# A helical minibinder against a DUF1778 protein

The target was a DUF1778 domain-containing protein from Nitrosomonadales.

Target sequence: MSKLFKKMPIEAKKISRLEIRLTAIDAAKISASAVMRNLSMSDFMRRAALGRRADVYFETEIVVSLREVAQSIQAIHAAFVKHGIPPPETKIGELLDIARDAMLQLQNL

Starting binder: MLAKLIEKFLDILKDLLDWISSDSGGDKSKKPKKALKKAVKKAVKPVKRFWKAYKKFKKKKKEEEDE

Backbone model:
């Protein structure tokens, strides 16, 4: 096996390329999955091929429940308004900020 | 760390419940206080659901790494 050092360059950028043929349906599904995760198609496929990812079901359940948290904060605010009591804006804002921080941390998983 | 965010969230809910219950000059009306407390307490269930879902996700990810 003649393996030249030129096949192993020091720079790790774009030294190899893989090409695959996909049905239009499969290509659309893969593209949608990459977009959902804010990844390019290449990045998504590389991650999938190199390692197993956590079940999307668990990630969806986490995101859905966090959205319910945000909705409950808005319901608290609405309850104050409904009864004519000025909402405690500082405390409600802090709750919203915490929910937003949690959403951002989940995006980076 | 999400655990600290959950703790802070629940602490603020507790502070909010105490603030609603505060009666430093007498209670003007009990019906609005009851409705407001109920709305605040309703936020606890989604928080617990989120934390449970997150812990389940973390446990499964750890098991995949060990096995």
């Amino acid at each position: 096996m003649s393996k030249l050092f030129k096949k192993m360059p020091i720079e790790a950028k774009k030294i190899s390329r893989l090409e695959i043929r996909l049905t239009a349906i499969d290509a659309a599904k893969i593209s949608a999955s990459a977009v959902m995760r804010n990844l390019s198609m290449s990045d998504f496929m590389r991650r999938a091929a190199l390692g197993r990812r956590a079940d999307v079901y668990f990630e969806t359940e986490i995101v859905v429940s966090l959205r319910e948290v945000a909705q409950s904060i808005q319901a608290i605010h609405a309850a104050f308004v409904k009864h004519g009591i000025p909402p405690p804006e500082t405390k409600i804002g802090e709750l919203l900020d915490i929910a937003r921080d949690a959403m951002l941390q989940l995006q980076n998983l | 760390m999400l655990a600290k965010l959950i703790e802070k969230f629940l602490d603020i809910l507790k502070d909010l419940l105490d603030w609603i219950s505060s009666d430093s000059g007498g209670d003007k009306s009990k019906k609005p206080k009851k409705a407001l407390k109920k709305a605040v307490k309703k936020a606890v269930k989604p928080v617990k659901r989120f934390w449970k879902a997150y812990k389940k996700f973390k446990k499964k990810k750890k098991e995949e790494e060990d096995e």

All structures and outcomes here were computed, so every statement about binding is a prediction, not a measurement.

## The second helix and its partners

The first trial, A35E/P46N, was favored by the calculation and became the baseline. In the binder's second helix, E35 hydrogen-bonded to target H83, which alanine had only touched. N46 kept proline's contacts with target E68 and V69 while adding hydrogen bonds to S72 and the E68 backbone. Removing a mid-helix proline may also have helped, but neither replacement was tested alone.

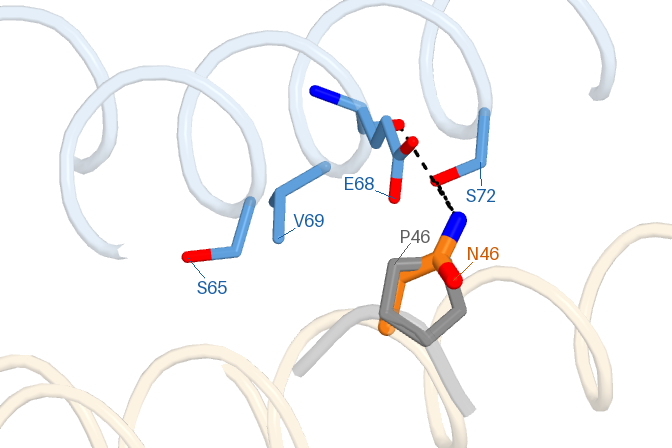
P46N beside target E68, V69 and S72, with the old side chain gray, the new one orange and target residues blue. Throughout, dashed lines are the polar contacts of just the one model drawn; the discussion ignores those that don't recur across predictions.

The calculation was indifferent to K56E/F57Y, and the baseline stayed. Binder residue 56 lost its salt bridge to target E61, while binder R49 gained one. Tyrosine lay against target E59, I62 and L109, as phenylalanine had.

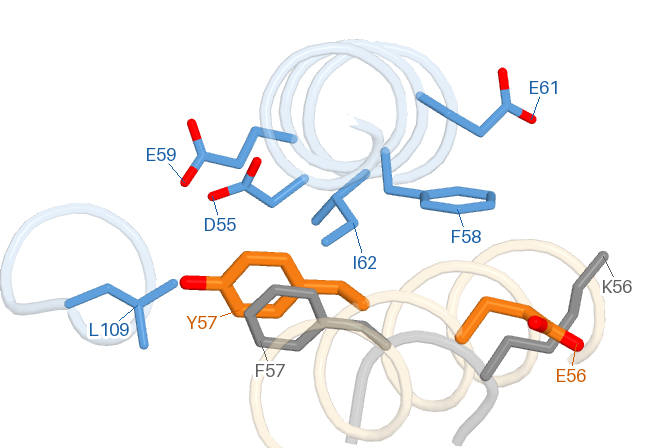
F57Y and K56E near target F58, E59, E61 and I62.

M1Y/E35W/L36Y/E64R was strongly disfavored. Binder Y1 still met target Q105, and R64 turned a repulsion from target D55 into a salt bridge. However, W35 gave up the hydrogen bond to target H83, Y36 reached beyond A79 and F80 to I85, and binder P32 lost H83. The adjacent large rings may have crowded this patch.

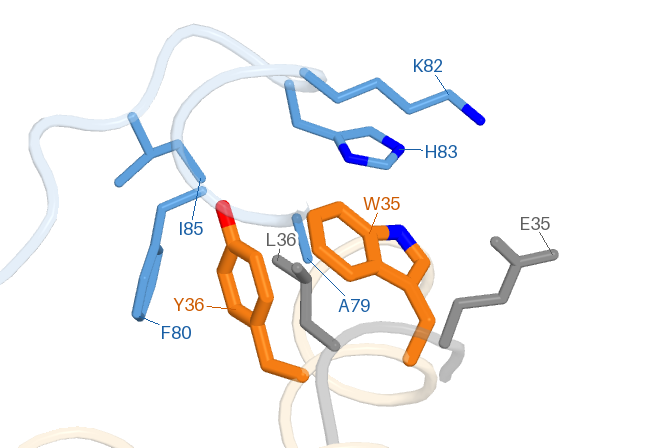
L36Y and E35W by target A79, F80, H83 and I85.

## The hydrophobic face around target I76 and L95

M1S/L13A/V40L made no appreciable difference and was set aside. The smaller side chains at binder positions 1 and 13 only grazed target Q105 and L95, suggesting that the original contacts were dispensable. Leucine took over valine's place against target I76.

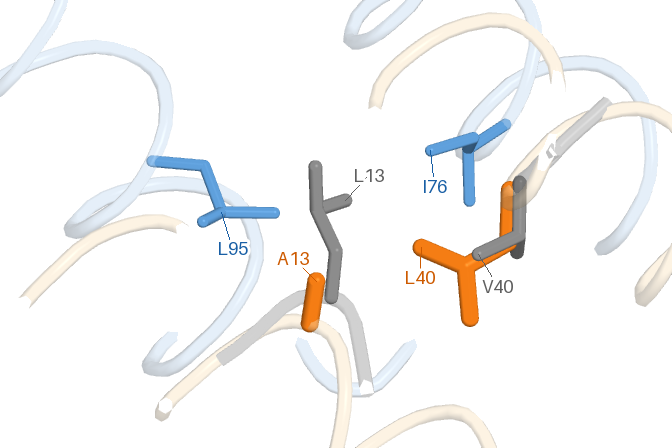
L13A and V40L with target I76 and L95.

The calculation heavily disfavored I12Q/L13Y/A43T/Y54K. The original residues had touched target K91 and L95 (binder 12), L95 (13), S72 (43) and L106 (54). Adding polarity or bulk at these sites plausibly spoiled the fit, but the variant had no reliable predicted placement from which to judge.

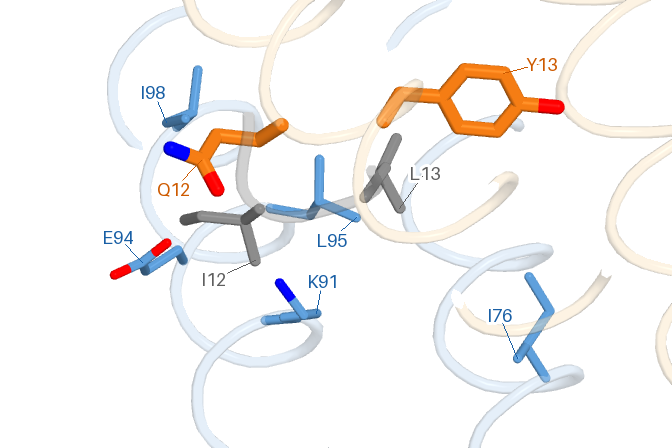
I12Q and L13Y with target K91, E94, L95 and I98.

## The flanks at target E59 and K91

P32I/A53L/F57Y was favored and became the new baseline. Binder I32 kept proline's contact with target H83, while L53 rested on E61 but no longer I62. Y57 retained its packing and hydrogen-bonded to target E59, and the backbone of binder L2 bonded to target Q105. Since F57Y had appeared in a neutral trial, the gain may have needed its new companions.

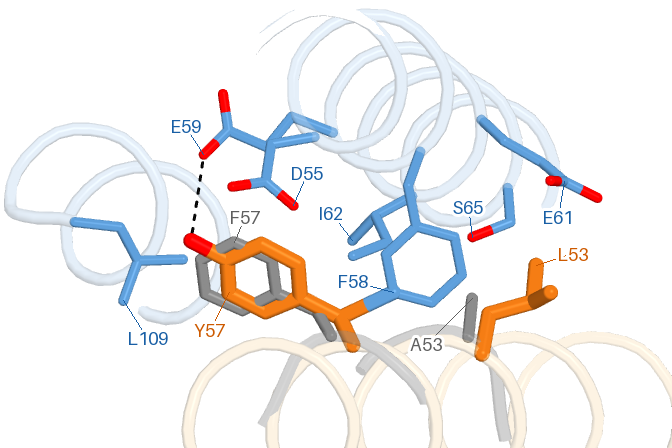
F57Y and A53L near target E59, E61, I62 and L109.

F9R/I12F/V40I, in turn, was strongly disfavored. Binder F9 had nestled among target V69, L95, I98 and A99. Arginine lost V69 and A99, and paired with E94 while approaching the like-charged K91. F12 added target P88 and I40 stayed on I76, but binder L5 lost target D101 and A102. Putting a charge into a hydrophobic site was the likeliest cause.

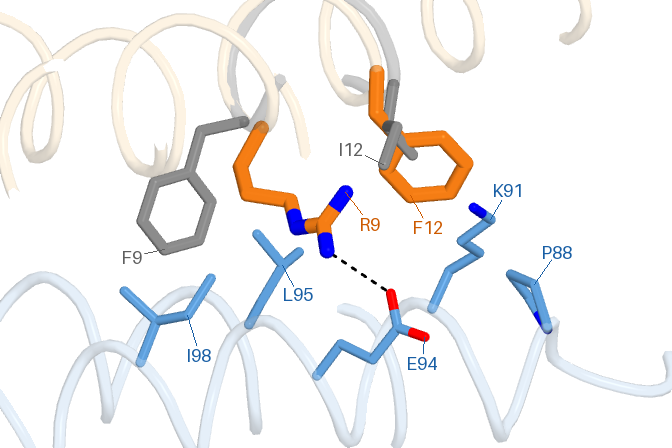
F9R and I12F near target K91, E94, L95 and I98, with the old binder superposed on the new pose.

For D15E/W19Y, the calculation showed no preference, so neither was kept. The longer glutamate formed a salt bridge with target K91, which aspartate had only brushed, and tyrosine replaced tryptophan against target F80. An exposed ion pair competes with water, which may explain the lack of gain.

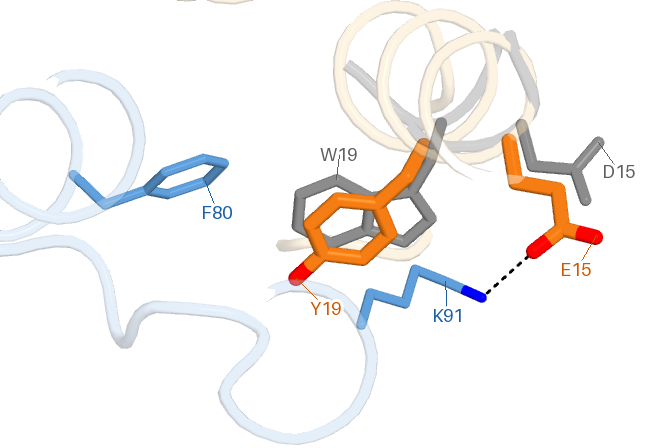
W19Y and D15E with target F80 and K91.

## The first helix and the rim near target F58

K8R/K56E also left matters unchanged. Arginine lay against target I98 as lysine had, both offering a long aliphatic stem. Binder residue 56 lost only a faint contact with target F58.

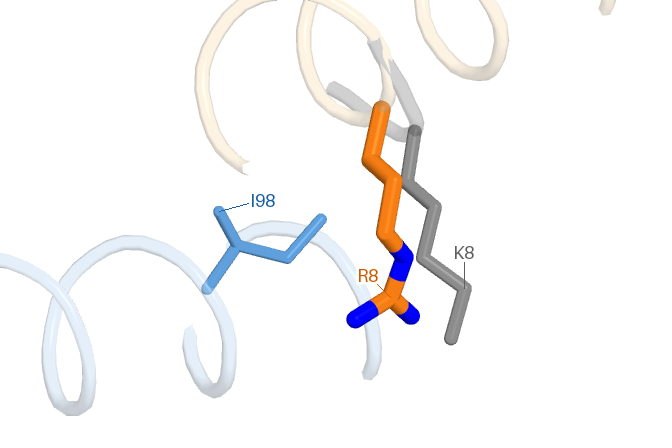
K8R next to target I98.

L5A/I12W/L16D/E64T was disfavored by a wide margin. Binder L5 had covered target I98, D101 and A102, and I12 had met K91 and L95, but neither successor held a steady contact. D16 exchanged packing on target P88 and K91 for a salt bridge to K91, and T64 removed the repulsion from D55. These electrostatic gains apparently could not offset the first helix's lost packing.

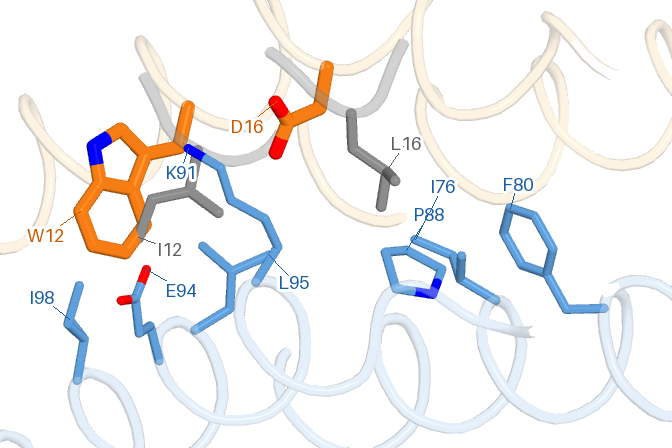
I12W and L16D near target P88, K91 and L95.

The calculation neither favored nor disfavored K56Y/K60W, and the baseline stood. Binder Y56 found no stable partner. W60 spread over target A54, D55 and F58, where lysine had made no lasting contact, yet the added surface brought no predicted benefit.

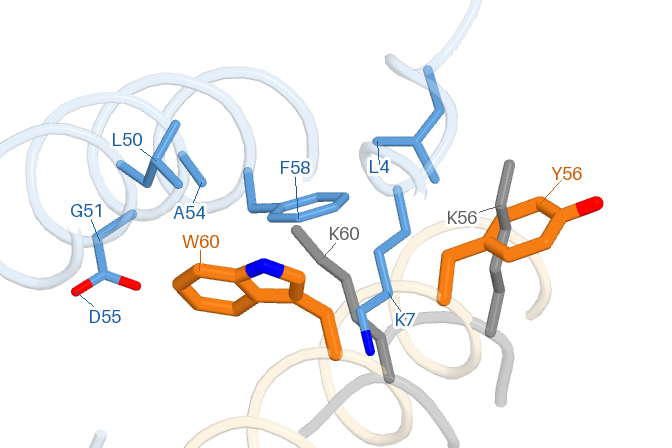
K60W and K56Y near target A54, D55 and F58.

## The polar contacts along the second helix

L5A/E35T/N46S/F50Y was strongly disfavored. Binder A5 retained only a trace of contact with target I98. The shorter T35 and S46 lost the hydrogen bonds to target H83, E68 and S72, and Y50 kept I62 and L66 but lost L106. With both helices affected, no single cause could be assigned.

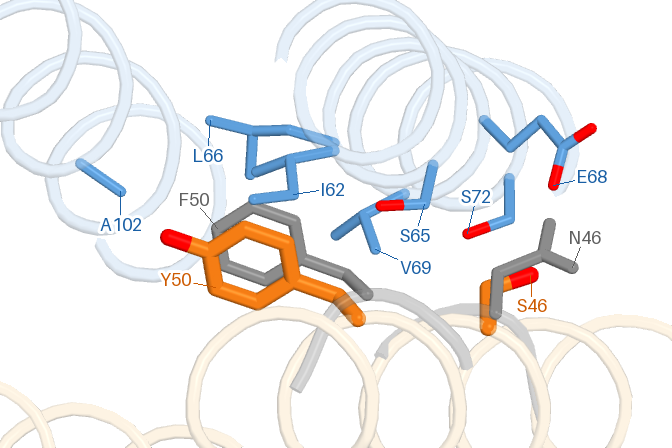
F50Y and N46S near target I62, L66, V69 and S72.

E35K/E64A came out level with the baseline and was not adopted. Lysine leaned on target H83 without glutamate's hydrogen bond, suggesting that this bond was not essential. Alanine removed the like charge near target D55, with no evident reward.

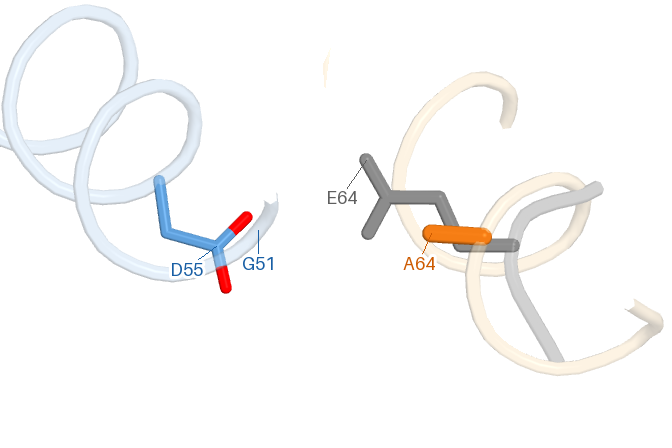
E64A near target G51 and D55.

The calculation sharply disfavored I32M/A43Q/R49L/L53S. Binder M32 added target I85 to its H83 contact. Q43 reached past target S72 to V69 and I76, bonding to the V69 backbone, while binder N46 lost its hold on E68 and V69. L49 forfeited the salt bridges to target E61 and E68, and S53 scarcely reached E61. Lost charge pairing and crowding at position 43 were both plausible causes.

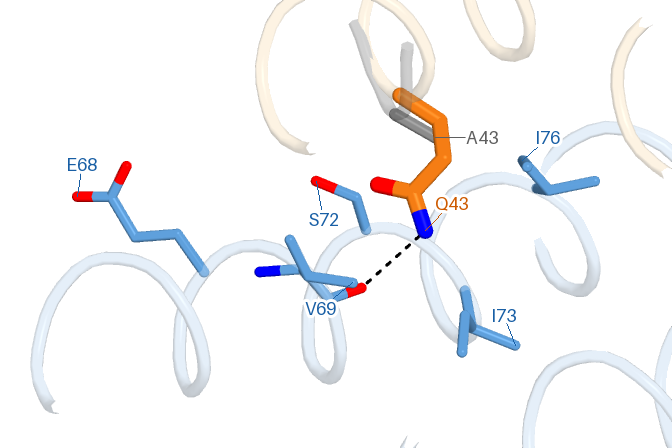
A43Q among target E68, V69, S72 and I76.

## The loop beyond target F80

M1S/W19Y/A39L/K56E was favored by the calculation and became the baseline. Binder Y19 kept target F80, added P88 and hydrogen-bonded to the P86 backbone. L39 presented a larger hydrophobic side chain to target I76, while residues 1 and 56 remained marginal. Only A39L had not appeared in a neutral trial, but tyrosine's hydrogen bond was also new, so the credit remained unresolved.

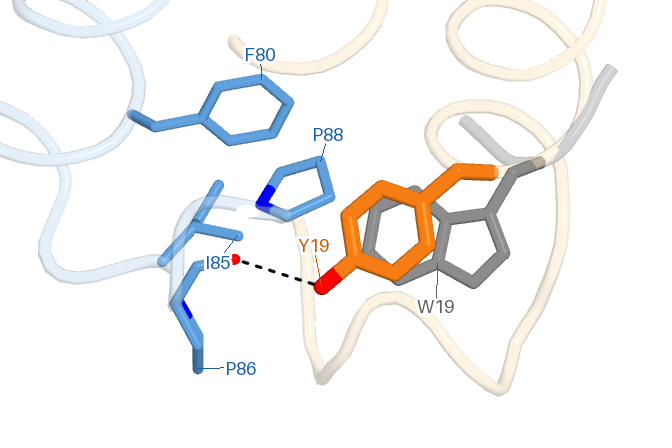
W19Y by target F80, I85, P86 and P88.

I6M/I12A/D23Q was neither favored nor disfavored, leaving the baseline in place. Binder M6 grazed target A102 and Q23 reached I85, both from previously unengaged positions. A12 kept target L95 but lost K91 and E94, suggesting that a small residue could suffice there.

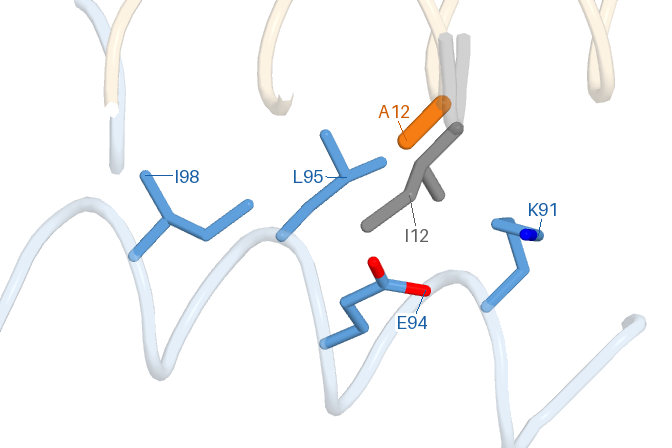
I12A near target K91, E94, L95 and I98.

## What the target asked of a binder

The best design came from the fifteenth trial and carried M1S/W19Y/P32I/A35E/A39L/P46N/A53L/K56E/F57Y. The calculation strongly favored it over the start and modelled its interface with confidence.

Final binder: SLAKLIEKFLDILKDLLDYISSDSGGDKSKKIKKELKKLVKKAVKNVKRFWKLYKEYKKKKKEEEDE

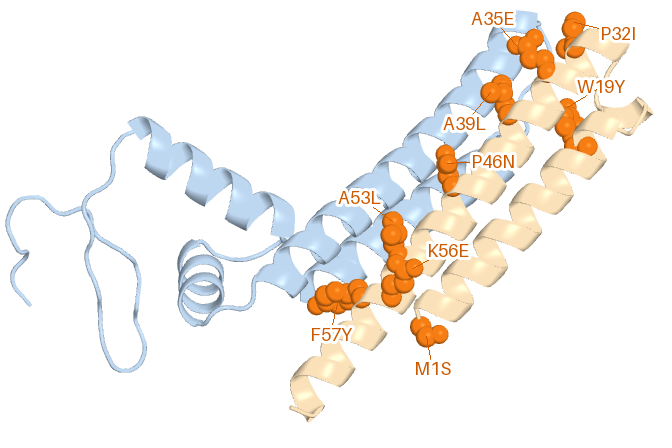
The final complex, with the target pale blue, the binder pale orange and side chains differing from the start as orange spheres.

The predictions favored a continuous hydrophobic face. On the first helix, binder L5, F9 and L16 covered the target from A102 and I98 through L95 to P88. On the second, L36, L39 and V40 met target F80 and I76, while F50 and Y54 met I62, L66 and L106.

At the margins, favored designs had tyrosines at binder 19 and 57, able both to pack and to hydrogen-bond to target P86 and E59. They had R49 facing the acidic E61 and E68, with isoleucine at 32 and glutamate at 35 beside H83. Asparagine stood in for proline at 46, although its hydrogen bonds did not persist in the final model.

The predictions argued against charge at binder 9 or 16, shortening L5, losing R49, large rings at 12, 13, 35 or 36, and enlarging A43, though each warning came from combined replacements. Extra contacts or charge adjustments at rim positions 15, 56, 60 and 64 showed no clear predicted benefit, and never made up for disrupted packing.